Interviewer: The target is a putative integrase N-terminal domain-containing protein from a Gammaproteobacteria bacterium.

Target sequence: MRQLHFDLLRLLEDDRRGSHATRRARRFALAQAAETLHGLGYRGLRARGFKGRHVDALVAEWRRQGLSDGTVKNRLAHLRWLARRIGKPGIVRKDNASYGVGSPCGT

Starting minibinder: GFFRRLSEEELREAERIFWEILLRRARARRPAYRGLSDEEVIRRVLTEMDAEELDDIFREVIREARRRLRARA

The predicted pose of the binder on its target:
């Protein structure tokens, strides 16, 4: 069964903060993230087992799929929400550029 | 919130009920899913439905699951 998917949906249902649109977007983003990890072979994962290596794997797969930097940044924001909800805020690195996303075209 | 108050045993039951309801409602929404395995139905829900339809089905499933769990308490 998809244990991570249920854990994420449960955590979302228990947190009523935010607009309806924000909550819908977060639900969609986290469901997609959980399914991506499932497809990569992370099948027995619970939310409390979510780690930095899973974030790295998600970003790598999203970039391979060709998702825009803006989309990946948005998904990282939702993963930071999740990291806080499970008491592990440090598993998502603060700087998006460390994942190869979010750097302005500058030079 | 509702799920935070559940014991570990109740959470396992909620998880089972959640997927049971999801499979039934997904097959009701999409006849093409009726010949597919449970695993394939769930995968298609999570990869084929857009944000609005996914939101709608999840909300329906959660609402029904809560009703069933309240009936047990």
């Amino acid at each position: 069964m998809r244990q991570l998917h249920f854990d994420l949906l449960r955590l979302l249902e228990d947190d009523r903060r935010g607009s309806h649109a924000t909550r819908r977007a977060r639900r969609f983003a986290l469901a997609q993230a959980a399914e991506t990890l499932h497809g990569l072979g992370y099948r027995g994962l619970r939310a409390r087992g979510f780690k930095g290596r899973h974030v790295d794997a998600l970003v790598a797969e999203w970039r391979r799929q060709g998702l825009s930097d803006g989309t990946v940044k948005n998904r990282l924001a939702h993963l930071r929400w999740l990291a806080r909800r499970i008491g592990k805020p440090g598993i998502v690195r603060k700087d998006n550029a460390s994942y190869g996303v979010g750097s302005p075209c500058g030079t | 919130g509702f799920f935070r108050r559940l014991s570990e045993e109740e959470l396992r039951e909620a998880e089972r009920i959640f997927w049971e309801i999801l499979l039934r409602r997904a097959r009701a929404r999409r006849p093409a899913y009726r010949g597919l395995s449970d695993e394939e139905v769930i995968r298609r829900v999570l990869t084929e439905m857009d944000a609005e339809e996914l939101d709608d089905i999840f909300r329906e499933v959660i609402r029904e699951a809560r009703r069933r769990l309240r009936a047990r308490a």

Designer: All structures and binding outcomes here are predictions, with no measured affinities behind them.

Interviewer: What does L46F do in the binder's second helix?

Designer: Predicted binding is stronger. Leu46 lies against the target's His5 and Glu35, and phenylalanine keeps both while also reaching Ala31. The larger ring probably fills the space between these helical residues more fully. This design becomes the parent.

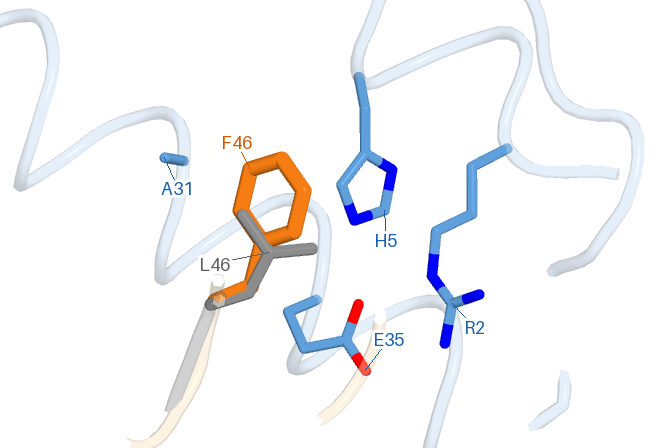
L46F with target Arg2, His5, Ala31 and Glu35; in close-ups the old side chain is gray, the new one orange and the target's residues blue. In every panel, a dashed line is a polar contact in that particular model; the text follows the consensus of the predictions, so the two can differ.

Interviewer: And L54Y, in the third helix?

Designer: It ranks worse than the parent. Leucine and tyrosine both rest against the target's Phe28, so the bulkier, more polar ring finds no new partner. Elsewhere, backbone hydrogen bonds from binder Phe2 and Phe3 move from target Asp14 to Glu13, which may reflect a less comfortable fit.

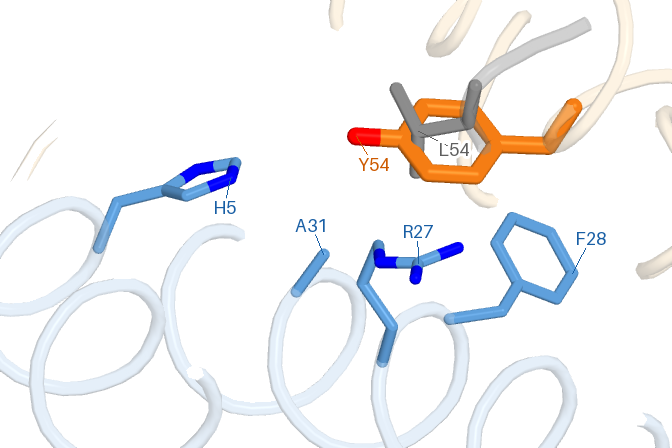
L54Y with target His5, Arg27, Phe28 and Ala31.

Interviewer: How does W19Y fare in the first helix?

Designer: Predicted affinity falls sharply. Trp19 covers the target's Arg2 and His5. Tyrosine stays against Arg2, hydrogen bonds to its backbone and touches Met1, but loses His5. The broad indole ring seems to span this patch in a way the smaller ring cannot.

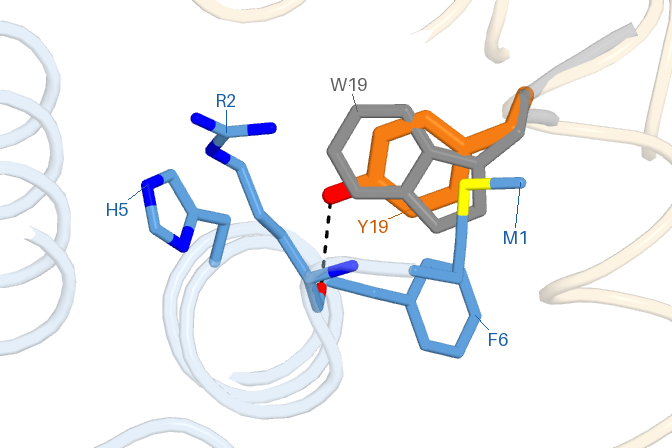
W19Y with target Met1, Arg2, His5 and Phe6.

Interviewer: What about E15L, a turn earlier in that helix?

Designer: That design is predicted to bind far worse. Glu15 leans on the target's Phe6 and forms a salt bridge with Arg46, in a target loop. Leucine keeps Phe6 and adds Gln3, but has no charge to offer the arginine. Binder Phe2 and Phe3 also lose their backbone hydrogen bonds to target Asp14.

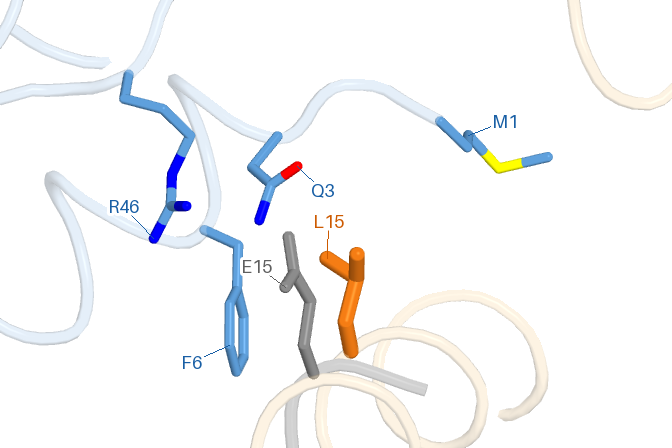
E15L with target Met1, Gln3, Phe6 and Arg46.

Interviewer: What happens with R4K, in the binder's N-terminal loop?

Designer: Predicted binding is essentially unchanged. Lysine gives up arginine's packing against the target's Asp14, but the backbone hydrogen bond to that residue survives. A main-chain bond can be made by either residue, which may explain the tolerance. The parent keeps Arg4.

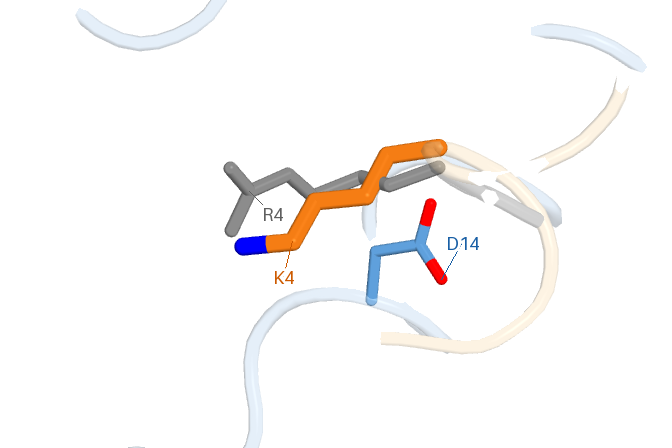
R4K with target Asp14.

Interviewer: And its neighbour, with F3M?

Designer: The modelled interaction gets much weaker. Phe3 nestles among the target's Phe6, Arg10, Glu13 and Asp14, with a backbone hydrogen bond to Asp14. Methionine retains only Phe6 and Arg10, and the backbone bonds to Asp14 from both this position and binder Arg4 disappear. A rigid, flat ring probably seats the loop better than a flexible chain does.

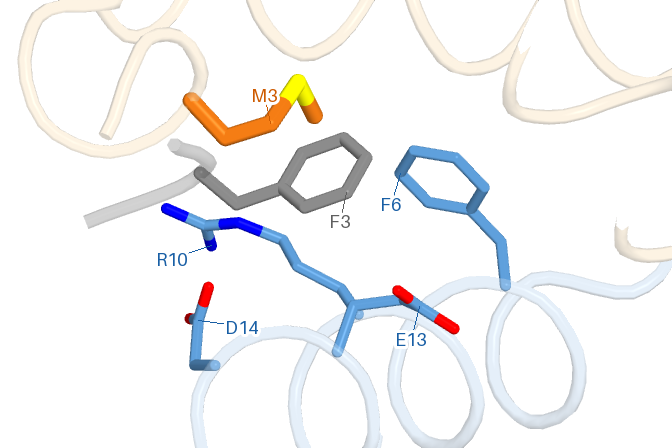
F3M with target Phe6, Arg10, Glu13 and Asp14.

Interviewer: Where does L11V, in the first helix, come out?

Designer: It ranks worse. Leu11 only grazes the target's Phe6 and Arg10, while valine makes firmer contact with Arg10, so the contacts don't explain the drop. Valine's lower preference for helices could contribute.

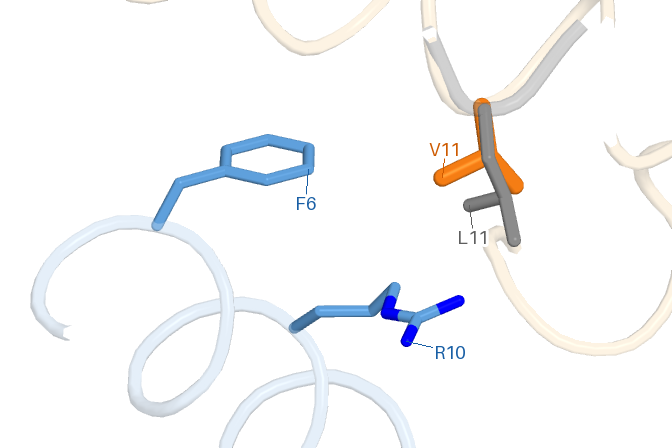
L11V with target Phe6 and Arg10.

Interviewer: Back at position 15, what does E15V give?

Designer: Predicted binding is far weaker. Valine touches the target's Met1, Gln3 and Phe6, but the salt bridge to target Arg46 is gone. The binder shifts on the target, and its Phe2 and Phe3 lose their backbone bonds to Asp14. As with leucine, added nonpolar contact apparently cannot replace the charge pair.

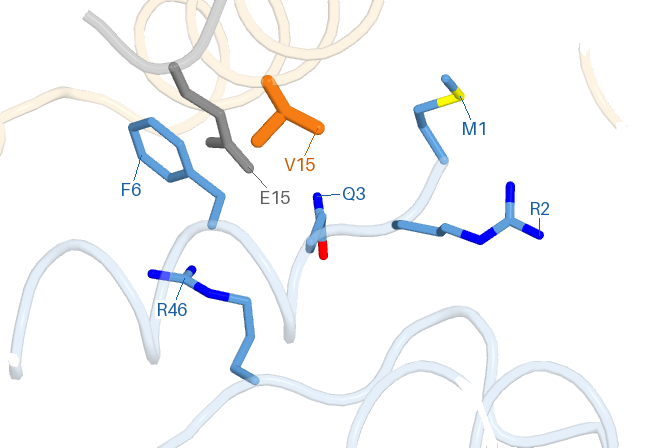
E15V with target Met1, Arg2, Gln3, Phe6 and Arg46.

Interviewer: How about R43K, in the second helix?

Designer: It ranks about level with the parent, which stays as it is. Either side chain merely brushes the target's Arg2 and Glu35. Keeping the positive charge at such a peripheral position presumably disturbs little.

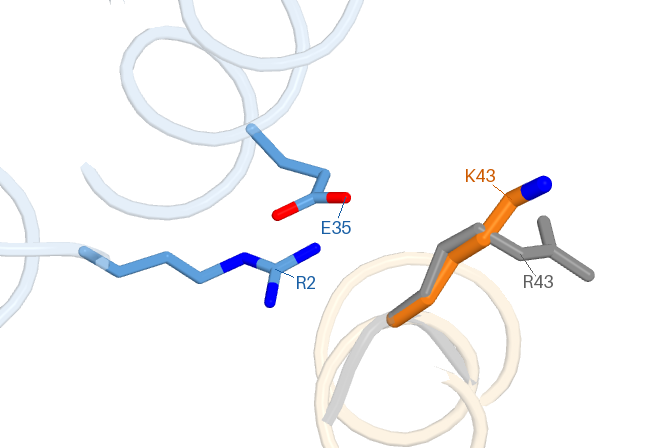
R43K with target Arg2 and Glu35.

Interviewer: What does the shorter acid do in E15D?

Designer: Predicted affinity falls, though less steeply than with leucine or valine. Aspartate still touches the target's Phe6 but makes no salt bridge with target Arg46, and the binder's N-terminal loop loses some of its hold on Asp14. With one methylene fewer, it probably cannot reach the arginine, so length seems to matter along with charge.

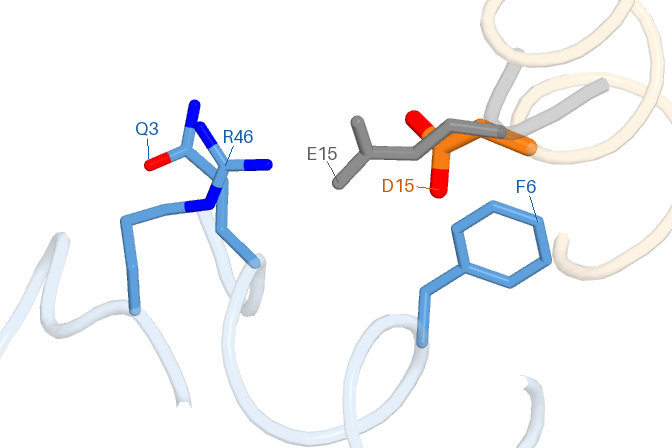
E15D with target Gln3, Phe6 and Arg46.

Interviewer: And E39F, in the second helix?

Designer: The design is predicted to bind worse. Glu39 forms a salt bridge with the target's Arg2, whereas phenylalanine lies against His38 instead. Binder Phe3 also loses contact with target Phe6. The new ring contact seems a poor trade for pairing with the arginine.

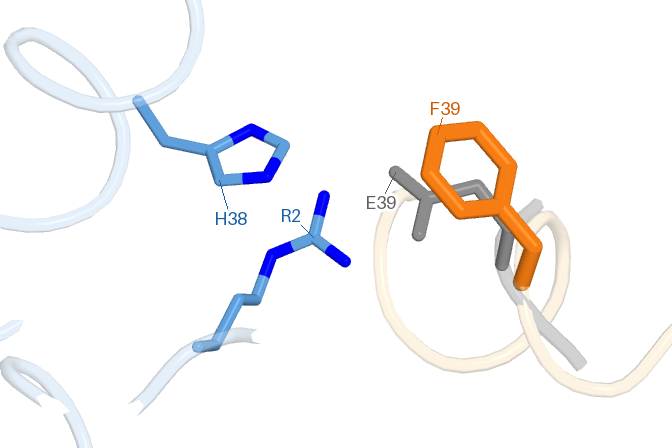
E39F with target Arg2 and His38.

Interviewer: What comes of F58I, in the third helix?

Designer: The modelled interaction gets stronger. Isoleucine meets the same target residues as phenylalanine, Leu9 and Arg27, and the gains appear elsewhere. Binder Phe46 now reaches Leu9, and binder Leu11 settles against Phe6 and Arg10. The smaller side chain may let the helices sit closer to the target. This design, carrying L46F/F58I, is the new parent.

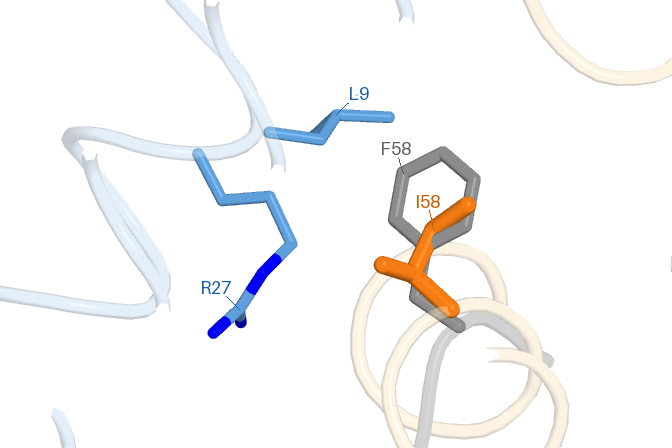
F58I with target Leu9 and Arg27.

Interviewer: On that parent, what does L11F do?

Designer: Predicted binding is weaker. Phenylalanine keeps the target's Phe6 but exchanges leucine's contact with Arg10 for one with target Arg46. Binder Phe2 and Phe3 also lose contacts with Asp14. Taken with the valine result, this suggests that leucine's size and shape suit the spot.

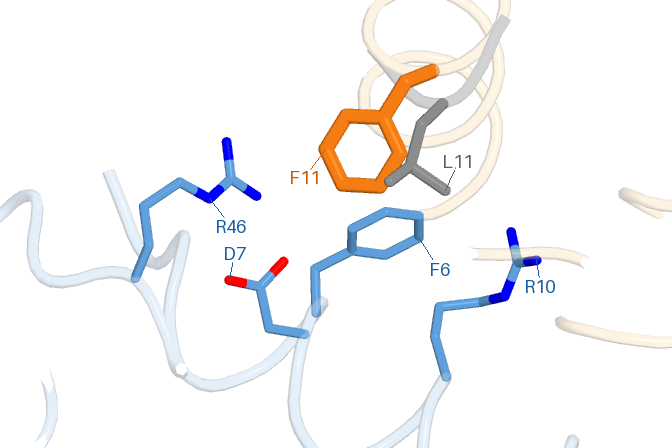
L11F with target Phe6, Asp7, Arg10 and Arg46.

Interviewer: And W19R?

Designer: It ranks far worse. Arginine touches only the target's Met1, abandoning Arg2 and His5, and binder Phe46 comes away from Leu9. A positive charge near target Arg2 may be unwelcome, but neutral tyrosine also fares badly, so the likelier shared cause is losing tryptophan's broad cover, including His5.

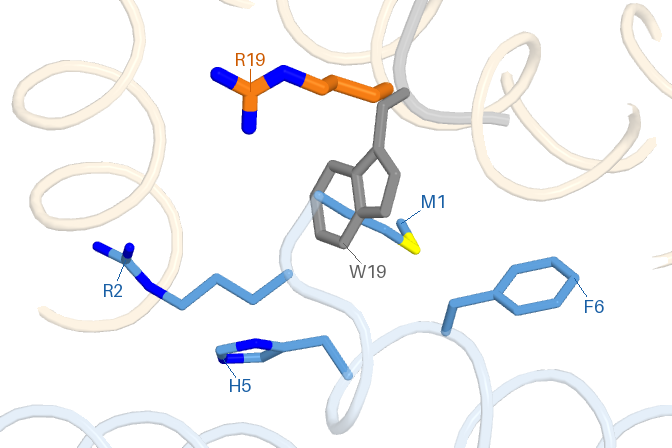
W19R with target Met1, Arg2, His5 and Phe6.

Interviewer: What is the effect of E52G, in the third helix?

Designer: Predicted affinity hardly moves. Glu52 is only marginally in contact with the target's Arg24, and so is glycine. The acid appears to contribute little, even with an arginine nearby. The parent keeps Glu52.

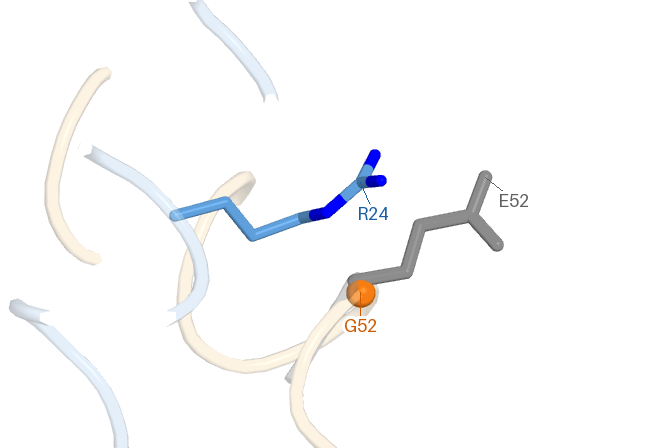
E52G with target Arg24.

Interviewer: And R66S, further along that helix?

Designer: The modelled interaction gets weaker. In the parent, Arg66 forms a salt bridge with the target's Glu13. Serine is short and uncharged and has no steady contact with the target, so the lost bridge is the likely cause.

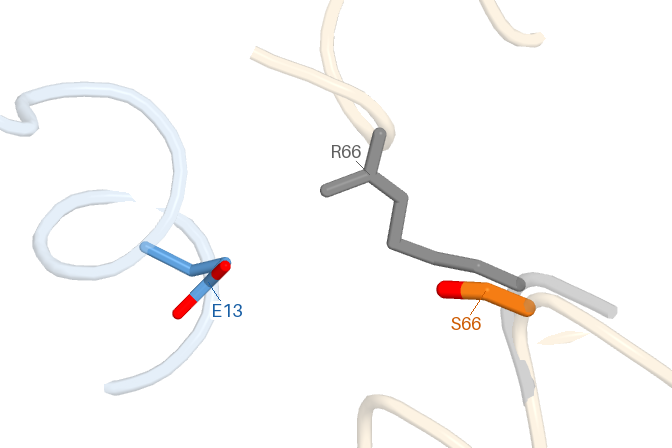
R66S with target Glu13.

Interviewer: Which design ranks best overall?

Designer: The one with L46F/F58I. It is predicted to bind far better than the starting design, and its interface is modelled with confidence.

Final sequence: GFFRRLSEEELREAERIFWEILLRRARARRPAYRGLSDEEVIRRVFTEMDAEELDDIIREVIREARRRLRARA

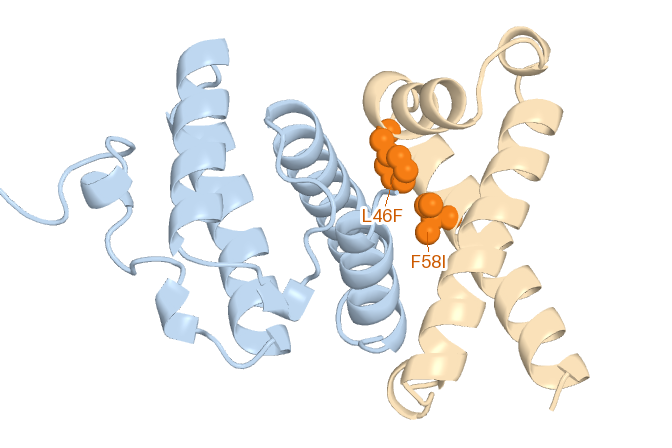
The whole final complex, with the target pale blue, the binder pale orange and the side chains that differ from the start as orange spheres.

Interviewer: So what does this target want from a binder?

Designer: The predictions favor well-fitted hydrophobic side chains across its helical face. Aromatic rings suit three binder positions: Phe3 among the target's Phe6, Arg10, Glu13 and Asp14, Trp19 over Arg2 and His5, and Phe46 against His5, Leu9, Ala31 and Glu35. Medium aliphatic side chains suit three others: Leu11 by the target's Phe6 and Arg10, Leu54 by Phe28, and Ile58 by Leu9 and Arg27. At these, an aromatic ring ranks worse.

The predictions also favor long, charged side chains that reach their partners: binder Glu15 to target Arg46, binder Glu39 to target Arg2, and binder Arg66 to target Glu13. Binder Phe18, against Phe6 and Leu9, and Asp55, paired with Arg27, also sit in the modelled interface, though no substitution tests them. Binder positions 4 and 43 tolerate lysine, and position 52 tolerates glycine.

The changes to avoid are shrinking Phe3, Leu11 or Trp19, trading a salt bridge for nonpolar contact, and shortening a charged side chain out of reach. Several designs with weaker predicted binding also loosen the backbone hydrogen bonds between the binder's N-terminal loop and target Asp14, so those look worth preserving.